# Designing an antibody Fv against a Selaginella PsbP-domain protein

The starting design was an antibody Fv set against a PsbP C-terminal domain-containing protein from Selaginella moellendorffii. All structures and binding effects described here were computed, not measured.

Target sequence: MFSHKKTRVKVLAADVKSPASLHLVPYEDERNGFAFSRPEEWTKVDKYGATVLFEDPTKKSNSVGVVVSPVRISSLEEFGSPQEVAIKLMEAERKKPSTNAVELVSIDSRRMLIPGGASATVYEIEYKLDSTRGMKRVYSGVTIASRKLFIINVAVAEGANDTIDQETESALKCLVSSLRVT

Starting design: VH: QVQLVQSGAEVKKPGSSVKVSCKASGGTLSVYFFGWVRQAPGQGLEWVGSVIASDGDTNYARKFQGRVTITADKSSNIAYMELTSLRFEDTAVYYCARVSPTFSGDGFTIQPSYMDVWGQGTTVTVSS VL: QSALTQPPSASGSPGQSVTISCTGTYNDVGDFDSVSWYQQHAGKVPKLMIFEDSTRSSGVPDRFSGSKSGNTASLTVSGLQAEDEADYYCSSYIESLDELVFGGGTKLTVL

Here is the predicted structure of the unmutated complex.
């Protein structure tokens, strides 16, 4: 595992790597008005209608992606409470043919500064996904700003013990929380 | 615990107008998305249209386009539906409802979906 | 083009199961994405029973269930009780019309 600016170089500490010890680099989409941090090692792919999607080339079930869509409402609170939005997000996941089951793990809410000095609410939702391709953990960030819906999704495969090591989980949560509206 | 309370019954002549109100109260959050549904005697439910309270954005069923105006006063959390050029077939119970949006089937846009809170209905009778 | 078709009536005896169908006509993928079901007793206000195809509204007994496959959604009432006698409506947002649309309704009779 190699590091660039913000991430420490691996060393004797990780199993394989901590391949989990990711070097995060910025990604910016000026046209669609967002930016986030993504793993340098993951490759950009054009799949699933995502505005942008990066996949781990060594394990394609690991991904981070952003979808941007215009909407008629101006704030996330108009869409629902954190609990209501989590339910709606998981119901959208349940409708996919590949989904066997979805289980909520946690919900958080925070504020994000946006251009012009205003702020927007972000709901951060974690759930387990039982899919036909295996078990996954999903970390989602949802926000509405400038009449656009922004969703960042980070998905990773879970091992047989239903565990994700602490260092990897922290890195994945950093990806979600790195979403900015520009 | 949100409740929607509508204005009382109206009797109107053909060619006139009616304006029905719907006040949201009793919840911890304002109602931001109001819909209107009508039901003629012995008939089914029919969508009339909706308004988003925060900016007055409206959607009207094509059948009512040009005759209906739906508004909302976000400070009082009251929505209004006005129907003009009334006809005998406009005789119906008019319901307001809180509309809840959801994700689209592709999962990444938002659309109107269901009505989880309903007002008691307002009977509008059009007769000579 | 975009109609939600329900049978006008359905019936069953107490304790049996009854399924009410709601069939949509599609112009584009996604026009029948999320179906909701409403119960209306005679002279009463409609009540949301099922939303997002299969999710029960708060307080709705688990003997009410919803499903959707292709262009057809279904409401199933199992363990039928006399109080289930009512009109049932499906509804969905139709993207090509940019409208919520209701089915024509099904009168459920408990024999």
């Amino acid at each position: 595992m190699f590091s660039h600016k913000k991430t420490r170089v691996k060393v004797l500490a990780a199993d394989v790597k901590s391949p989990a010890s990711l070097h995060l680099v910025p990604y910016e989409d000026e046209r669609n008005g967002f930016a986030f941090s993504r793993p340098e090692e993951w490759t950009k792919v054009d799949k699933y209608g995502a505005t942008v999607l990066f996949e781990d080339p060594t394990k394609k079930s690991n991904s981070v992606g952003v979808v941007v869509s215009p909407v008629r409402i101006s704030s996330l609170e108009e869409f629902g409470s954190p609990q209501e939005v989590a339910i709606k997000l998981m119901e959208a996941e349940r409708k996919k043919p590949s989904t066997n089951a979805v289980e909520l793990v946690s919900i958080d809410s925070r504020r994000m500064l946006i251009p012009g000095g205003a702020s927007a609410t972000v709901y951060e939702i974690e759930y387990k996904l039982d899919s036909t391709r295996g078990m996954k953990r999903v970390y989602s960030g949802v926000t509405i700003a400038s009449r656009k819906l922004f969703i960042i999704n980070v998905a990773v495969a879970e091992g047989a013990n239903d565990t994700i090591d602490q260092e990897t989980e922290s890195a994945l949560k950093c990806l979600v929380s790195s979403l900015r509206v520009t | 615990q949100v409740q929607l309370v509508q204005s009382g019954a109206e009797v109107k002549k053909p060619g006139s107008s009616v304006k029905v109100s719907c006040k949201a109260s009793g919840g911890t959050l304002s109602v931001y998305f109001f819909g209107w549904v009508r039901q003629a005697p012995g008939q089914g439910l029919e969508w009339v249209g909706s308004v988003i309270a925060s900016d007055g954005d409206t959607n009207y069923a094509r059948k009512f386009q040009g005759r209906v105006t739906i508004t909302a006063d976000k400070s009082s959390n009251i929505a209004y539906m006005e129907l003009t050029s009334l006809r005998f077939e406009d005789t119906a119970v008019y319901y307001c409802a809180r509309v809840s949006p959801t994700f689209s089937g592709d999962g990444f846009t938002i659309q109107p979906s269901y009505m989880d809170v309903w007002g008691q209905g307002t009977t509008v009778t059009v007769s000579s | 083009q975009s109609a939600l078709t329900q049978p006008p009536s359905a019936s069953g005896s107490p304790g049996q199961s009854v399924t009410i169908s709601c069939t949509g006509t599609y112009n584009d993928v996604g026009d029948f994405d999320s179906v909701s079901w409403y119960q209306q007793h005679a002279g009463k206000v409609p009540k949301l029973m099922i939303f997002e195809d299969s999710t029960r509204s708060s307080g709705v007994p688990d003997r009410f269930s919803g499903s959707k496959s292709g262009n057809t959604a279904s409401l199933t009432v199992s363990g039928l009780q006399a109080e289930d006698e009512a009109d049932y409506y499906c509804s969905s947002y139709i993207e090509s019309l940019d409208e919520l649309v209701f089915g024509g309704g099904t009168k459920l009779t408990v024999l």

Heavy-chain residues are prefixed H: and light-chain residues L:, while target residues have no prefix. Numbering is sequential along each chain.

CDR-H3 lay across a largely hydrophobic surface, with H:P101 against F79, H:F103 against F79, K88, L89, L149 and I151, H:F108 against V67 and I151, and H:I110 against V71, F79 and L149. CDR-H1 and CDR-H2 met R72, E78 and R147, and the light chain reached R72, E91 and K95. Each step was made on the incumbent, the best design up to that point.

## Step 1: H:D57E/H:T102A/H:I110Y

H:D57 grazed R72, H:T102 brushed F79 and K88, and H:I110 rested on V71, F79 and L149. Predicted binding after these changes deteriorated sharply. No reliable pose emerged. Tyrosine may have been too bulky and polar for the isoleucine's hydrophobic site, though the three changes were not separated.

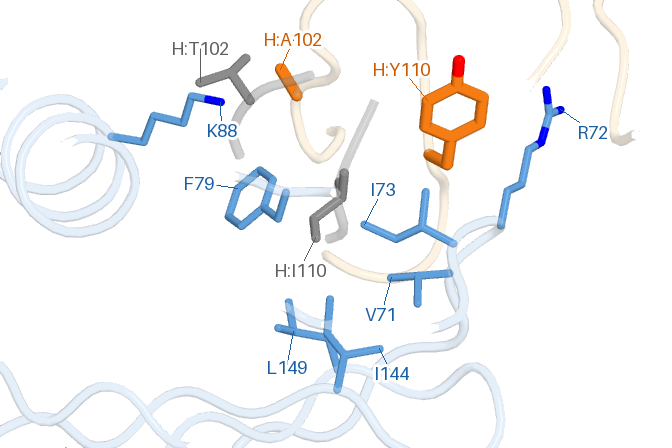
H:I110Y and H:T102A on the incumbent's pose near V71, F79, K88 and L149, with old side chains gray, new ones orange and target residues blue. The close-ups each come from a single predicted structure, whose polar contacts are dashed; the description keeps to bonds found in a majority of the models.

## Step 2: H:N59D/H:I110R/H:Y114Q

H:N59 had no lasting contact, H:I110 sat in its hydrophobic site, and H:Y114 just reached K88. The model said the changes greatly weakened the interface. The variant could not be placed with confidence. Burying arginine's charge among V71, F79 and L149 was a plausible cause.

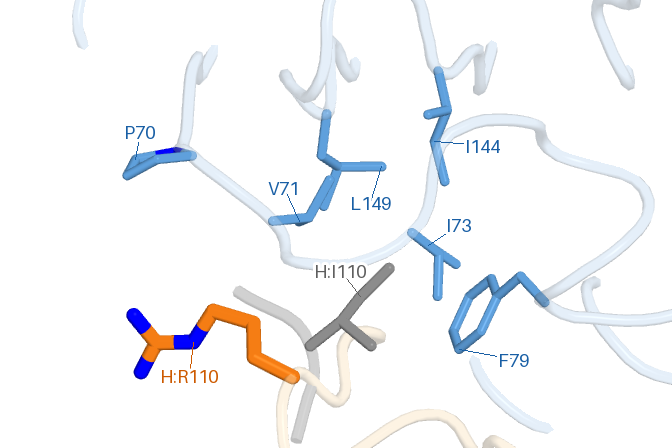
H:I110R overlaid on the incumbent's pose beside V71, F79 and L149.

## Step 3: H:Y32I/H:S100I

H:Y32 leaned on E78, and H:S100 lightly touched K88. With both turned to isoleucine, computed binding came out far weaker than for the incumbent. The pose was uncertain, but branched hydrocarbon side chains may have fitted poorly beside these charged residues.

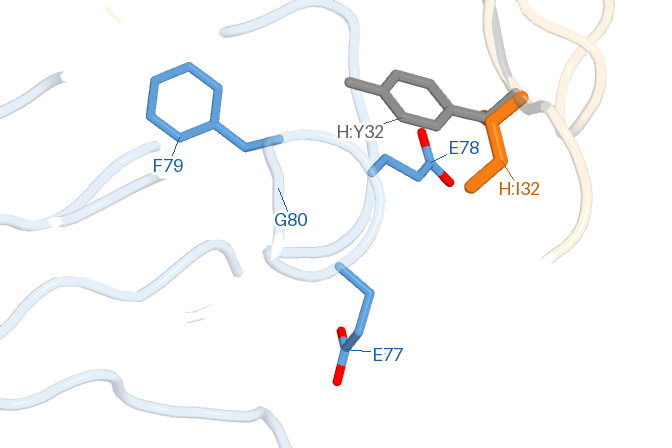
H:Y32I on the incumbent's pose near E77, E78 and F79.

## Step 4: H:I52N/H:D55Q/L:T55N

H:I52 packed against R72, H:D55 formed a salt bridge with R147, and L:T55 skimmed E91. Carrying these changes, the binder was predicted to bind worse than the incumbent. No dependable pose was found. Losing isoleucine's packing along the R72 side chain may have contributed.

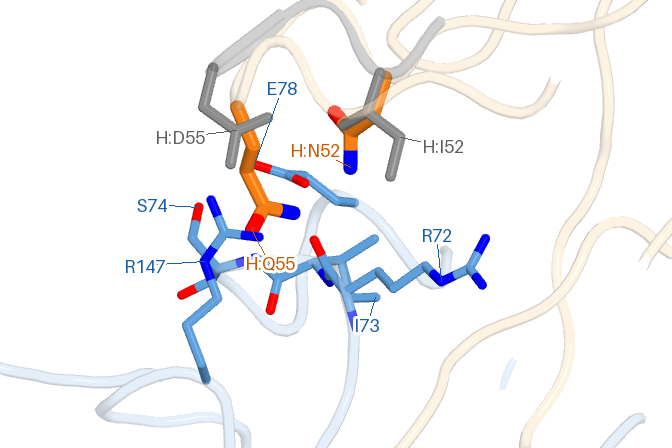
H:D55Q and H:I52N overlaid on the incumbent's pose near R72, S74 and R147.

## Step 5: H:Y32K/H:P101A

H:Y32 lay against E78, while H:P101 touched F79 and hydrogen-bonded to K88 through its backbone. Modelled binding deteriorated greatly. The placement was unreliable, even though lysine offered a charge complementary to E78. Alanine probably covered less of F79 and loosened the loop, and losing the tyrosine may also have mattered.

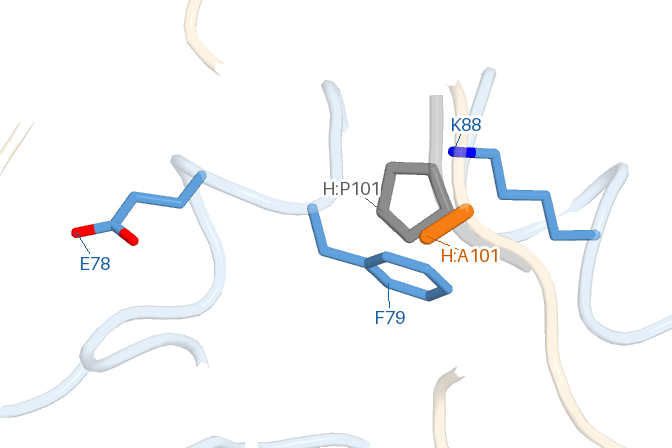
H:P101A beside E78, F79 and K88.

## Step 6: H:S30R/H:D55N

H:S30 made no steady contact, and H:D55 was paired with R147. The model said these changes greatly strengthened the interface, and the variant became the incumbent.

H:N55 gave up the salt bridge and hydrogen-bonded to the backbone of R72. The H:T58 backbone also bonded to R72, and H:F108 gained contact with G49. Unlike aspartate, asparagine can donate a hydrogen bond, which may have seated CDR-H2 better. H:R30 had no stable partner in this model, but its share could not be excluded.

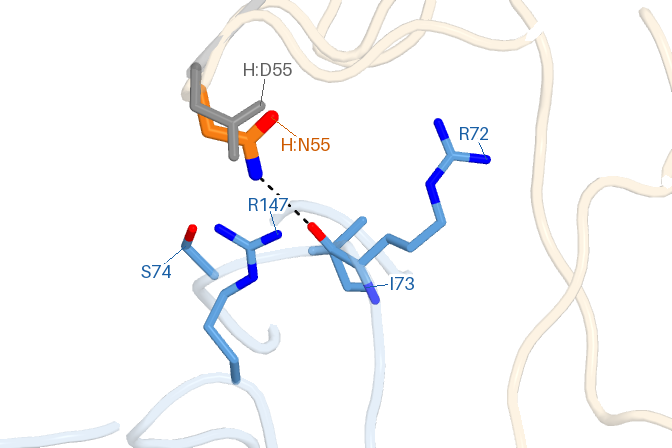
H:D55N near R72, I73, S74 and R147.

## Step 7: H:V31S/H:F108L

H:V31 had no consistent contact. H:F108 packed on G49 and V67, with a backbone hydrogen bond to S69. With these changes, predicted binding came out stronger than for the incumbent, and both were kept.

H:L108 preserved those contacts, and H:S31 found no firm partner. H:D57 now lay against R72 and H:I110 reached I73, while the H:Y32 contact with E78 and the H:T58 bond to R72 disappeared. The smaller leucine may have let the loops settle differently.

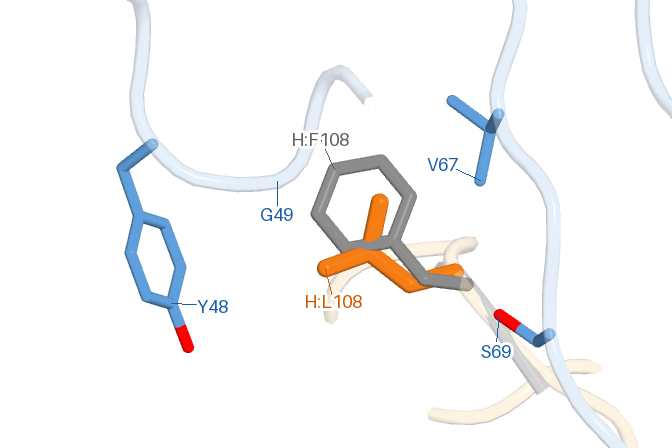
H:F108L beside Y48, G49, V67 and S69.

## Step 8: H:R30L/H:L108E

In the incumbent's model, H:R30 now rested on E77, E78 and G80, and H:L108 covered G49 and V67. Carrying these changes, the binder was expected to bind far worse. No convincing pose resulted. The pair removed a positive charge from an acidic patch and put a negative one by V67, and either could have been costly.

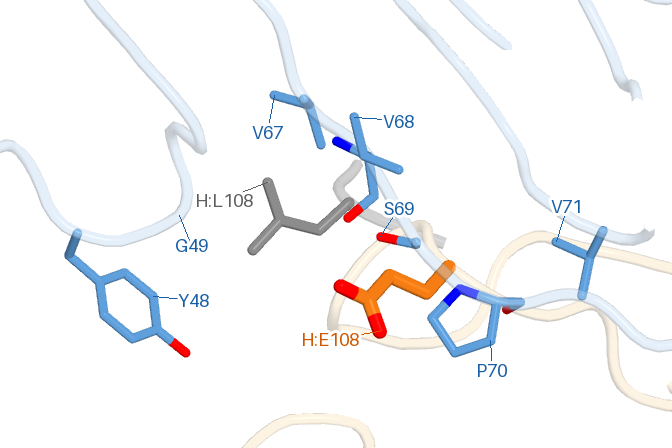
H:L108E on the incumbent's pose near G49, V67 and S69.

## Step 9: H:F103M/L:D53W

H:F103 contacted F79, K88, L89, A92 and I151, and L:D53 formed a salt bridge with K95. Computed binding deteriorated.

H:M103 no longer reached A92 or I151, and L:W53 held no steady contact. L:D33 traded its backbone bond to K95 for a salt bridge, and L:E52 paired with K88, but H:P101 lost its bond to K88 and H:I110 left V71. The new ion pairs apparently did not make up for the thinner packing and lost bonds.

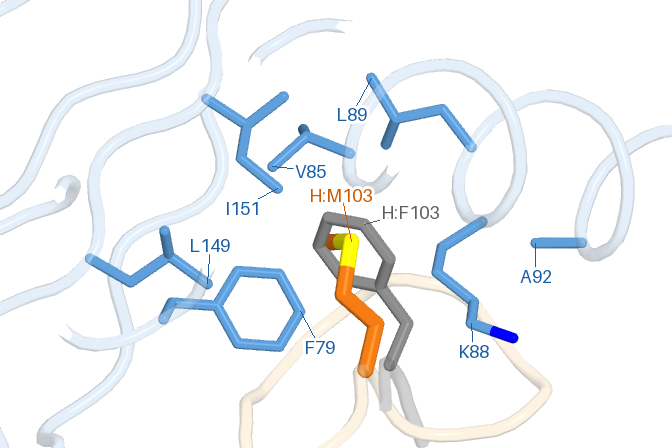
H:F103M among F79, K88, L89, A92 and I151.

## Step 10: H:F33L/H:N59D/H:L108D

H:F33 and H:N59 both grazed R72, while H:L108 lay on G49 and V67. The model said the changes weakened the interface.

H:D59 gained a salt bridge with R72, but H:L33 fell away and H:D108 kept only the backbone bond to S69. H:D57 also lost its packing on R72, and H:I110 on I73. As in step 8, an acid at H:108 probably suited the nonpolar surface poorly.

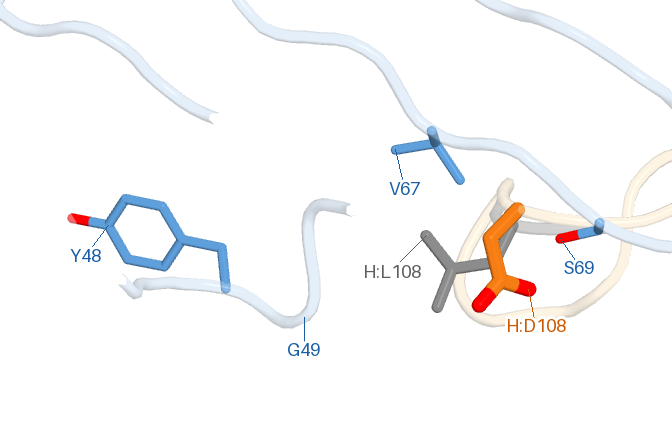
H:L108D near G49, V67 and S69.

## Step 11: H:N55E/H:I110F

H:N55 hydrogen-bonded to S74 and the R72 backbone, and H:I110 touched V71, I73, F79 and L149. With these changes, predicted binding came out far weaker than for the incumbent. The pose was unresolved. Glutamate could not replace asparagine as a donor, and phenylalanine, although hydrophobic, may have been too large.

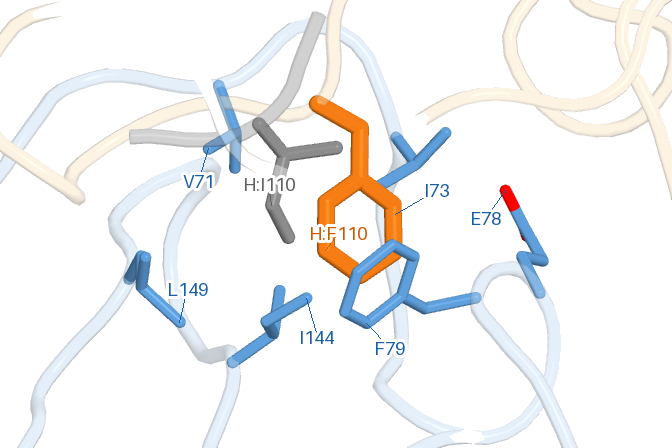
H:I110F overlaid on the incumbent's pose among V71, I73, F79 and L149.

## Step 12: H:F33H/H:D106R

H:F33 only brushed R72, as H:D106 did Y48. Carrying these changes, the binder was predicted to bind worse than the incumbent.

H:R106 hydrogen-bonded to Y48 and H:F103 reached L149, but H:H33 made no lasting contact. H:N55 lost S74, H:D57 lost its packing on R72, and H:I110 lost I73. The last two losses had also accompanied H:F33L, suggesting that the phenylalanine supported neighbouring loops.

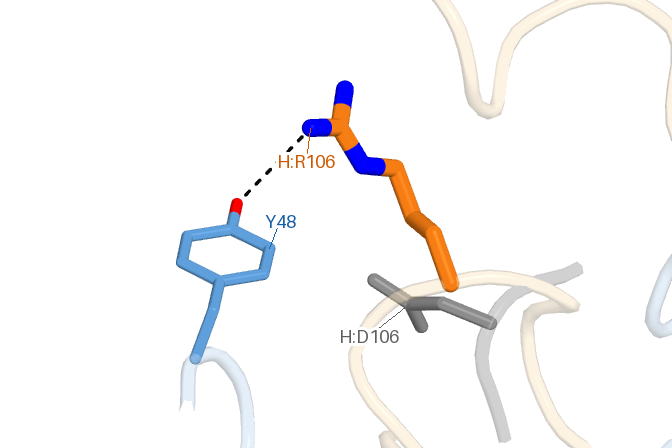
H:D106R beside Y48.

## Step 13: H:P101W/L:G30R/L:T55N

H:P101 touched F79 and bonded to K88 through its backbone. L:G30 had no regular contact, and L:T55 skimmed E91. Modelled binding improved, and all three changes passed into the new incumbent.

H:W101 kept the K88 bond and spread over R72, I73 and F79, although H:N55 lost its bond to S74. Neither new light-chain residue held onto the target. The broad indole ring was thus the likeliest source of the gain, though it was not tested alone.

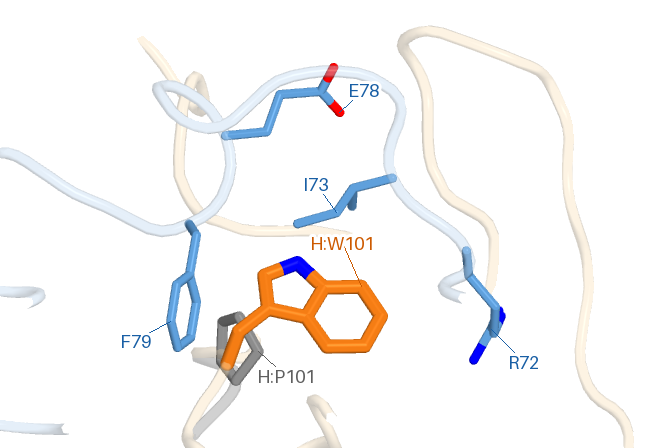
H:P101W near R72, I73, E78 and F79.

## Step 14: H:S31G/L:F32Y

H:S31 lightly touched the stretch from E77 to G80, and L:F32 had no steady partner. The model said the changes left the interface about as strong, and the incumbent stayed. H:G31 made a backbone-to-backbone hydrogen bond with E78, while L:Y32 remained unengaged. Glycine's added flexibility may have offset the new bond.

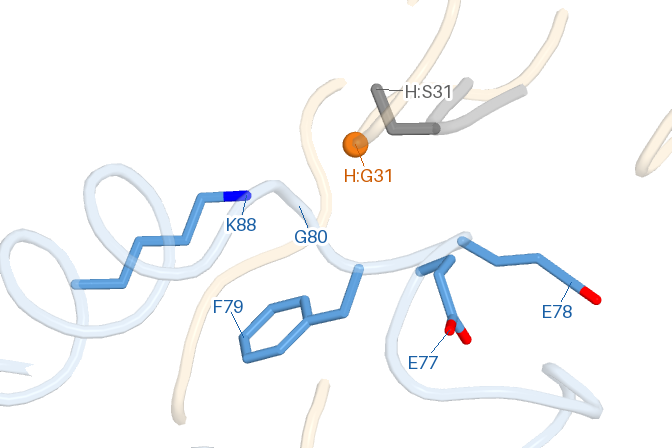
H:S31G beside E77, E78, F79 and G80.

## Step 15: H:N55E/H:G105Q/H:L108F

H:N55 bonded to the R72 backbone, H:G105 grazed A92 and K95, and H:L108 covered G49 and V67. With these changes, computed binding came out far weaker than for the incumbent.

H:E55 touched I73, hydrogen-bonded to S74 and formed a salt bridge with R147, but it lost the R72 bond and sat close to the like-charged E78. H:Q105 still made only glancing contact, H:F108 added Y48, and L:D33 lost its bond to K95. Repulsion and the lost hydrogen bonds probably outweighed the additions.

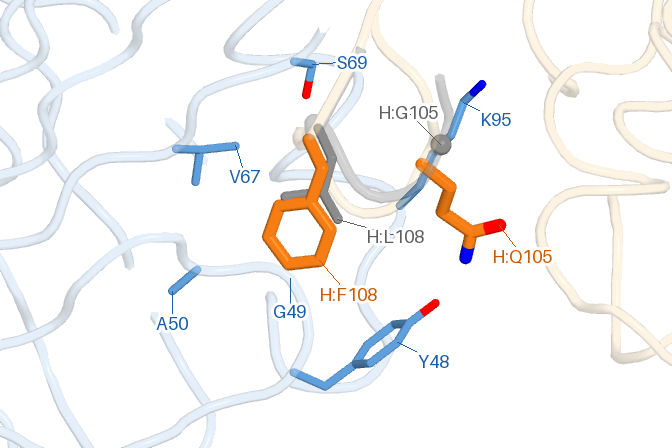
H:L108F and H:G105Q near Y48, G49, V67 and K95.

## The final design

The best design came from step 13 and carried H:S30R/H:V31S/H:D55N/H:P101W/H:F108L/L:G30R/L:T55N. Its interface was modelled with confidence, and it was predicted to bind far better than the start.

Final design: VH: QVQLVQSGAEVKKPGSSVKVSCKASGGTLRSYFFGWVRQAPGQGLEWVGSVIASNGDTNYARKFQGRVTITADKSSNIAYMELTSLRFEDTAVYYCARVSWTFSGDGLTIQPSYMDVWGQGTTVTVSS VL: QSALTQPPSASGSPGQSVTISCTGTYNDVRDFDSVSWYQQHAGKVPKLMIFEDSNRSSGVPDRFSGSKSGNTASLTVSGLQAEDEADYYCSSYIESLDELVFGGGTKLTVL

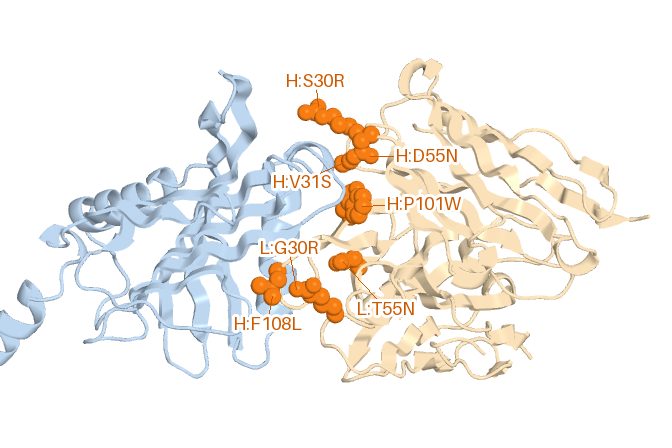
The whole final complex, with the target pale blue, the binder pale orange and side chains that differ from the start as orange spheres.

## What this target wants from a binder

Because changes always came in groups, preferences at single positions remained inferences. The predictions favored a hydrophobic CDR-H3 centred on F79: tryptophan at H:101 extending to R72 and I73, phenylalanine at H:103 against V85, K88 and L89, leucine at H:108 over G49 and V67, and isoleucine at H:110 against V71 and L149. Backbone hydrogen bonds from H:101 to K88 and H:108 to S69 accompanied this packing, as did a bond from H:T109 to the P70 backbone.

Around that core, they favored a neutral donor, asparagine, at H:55 for the R72 backbone, with H:I52 and H:D57 against R72 itself. H:R30 and H:S54 met the acidic E77 and E78, and L:D33 and L:D53 held K95.

They disfavored variants with aromatic or charged residues at H:110, acids at H:108, glutamate at H:55, or replacements for H:Y32 and H:F33. Extra salt bridges did not rescue predicted binding when packing or backbone hydrogen bonds were lost.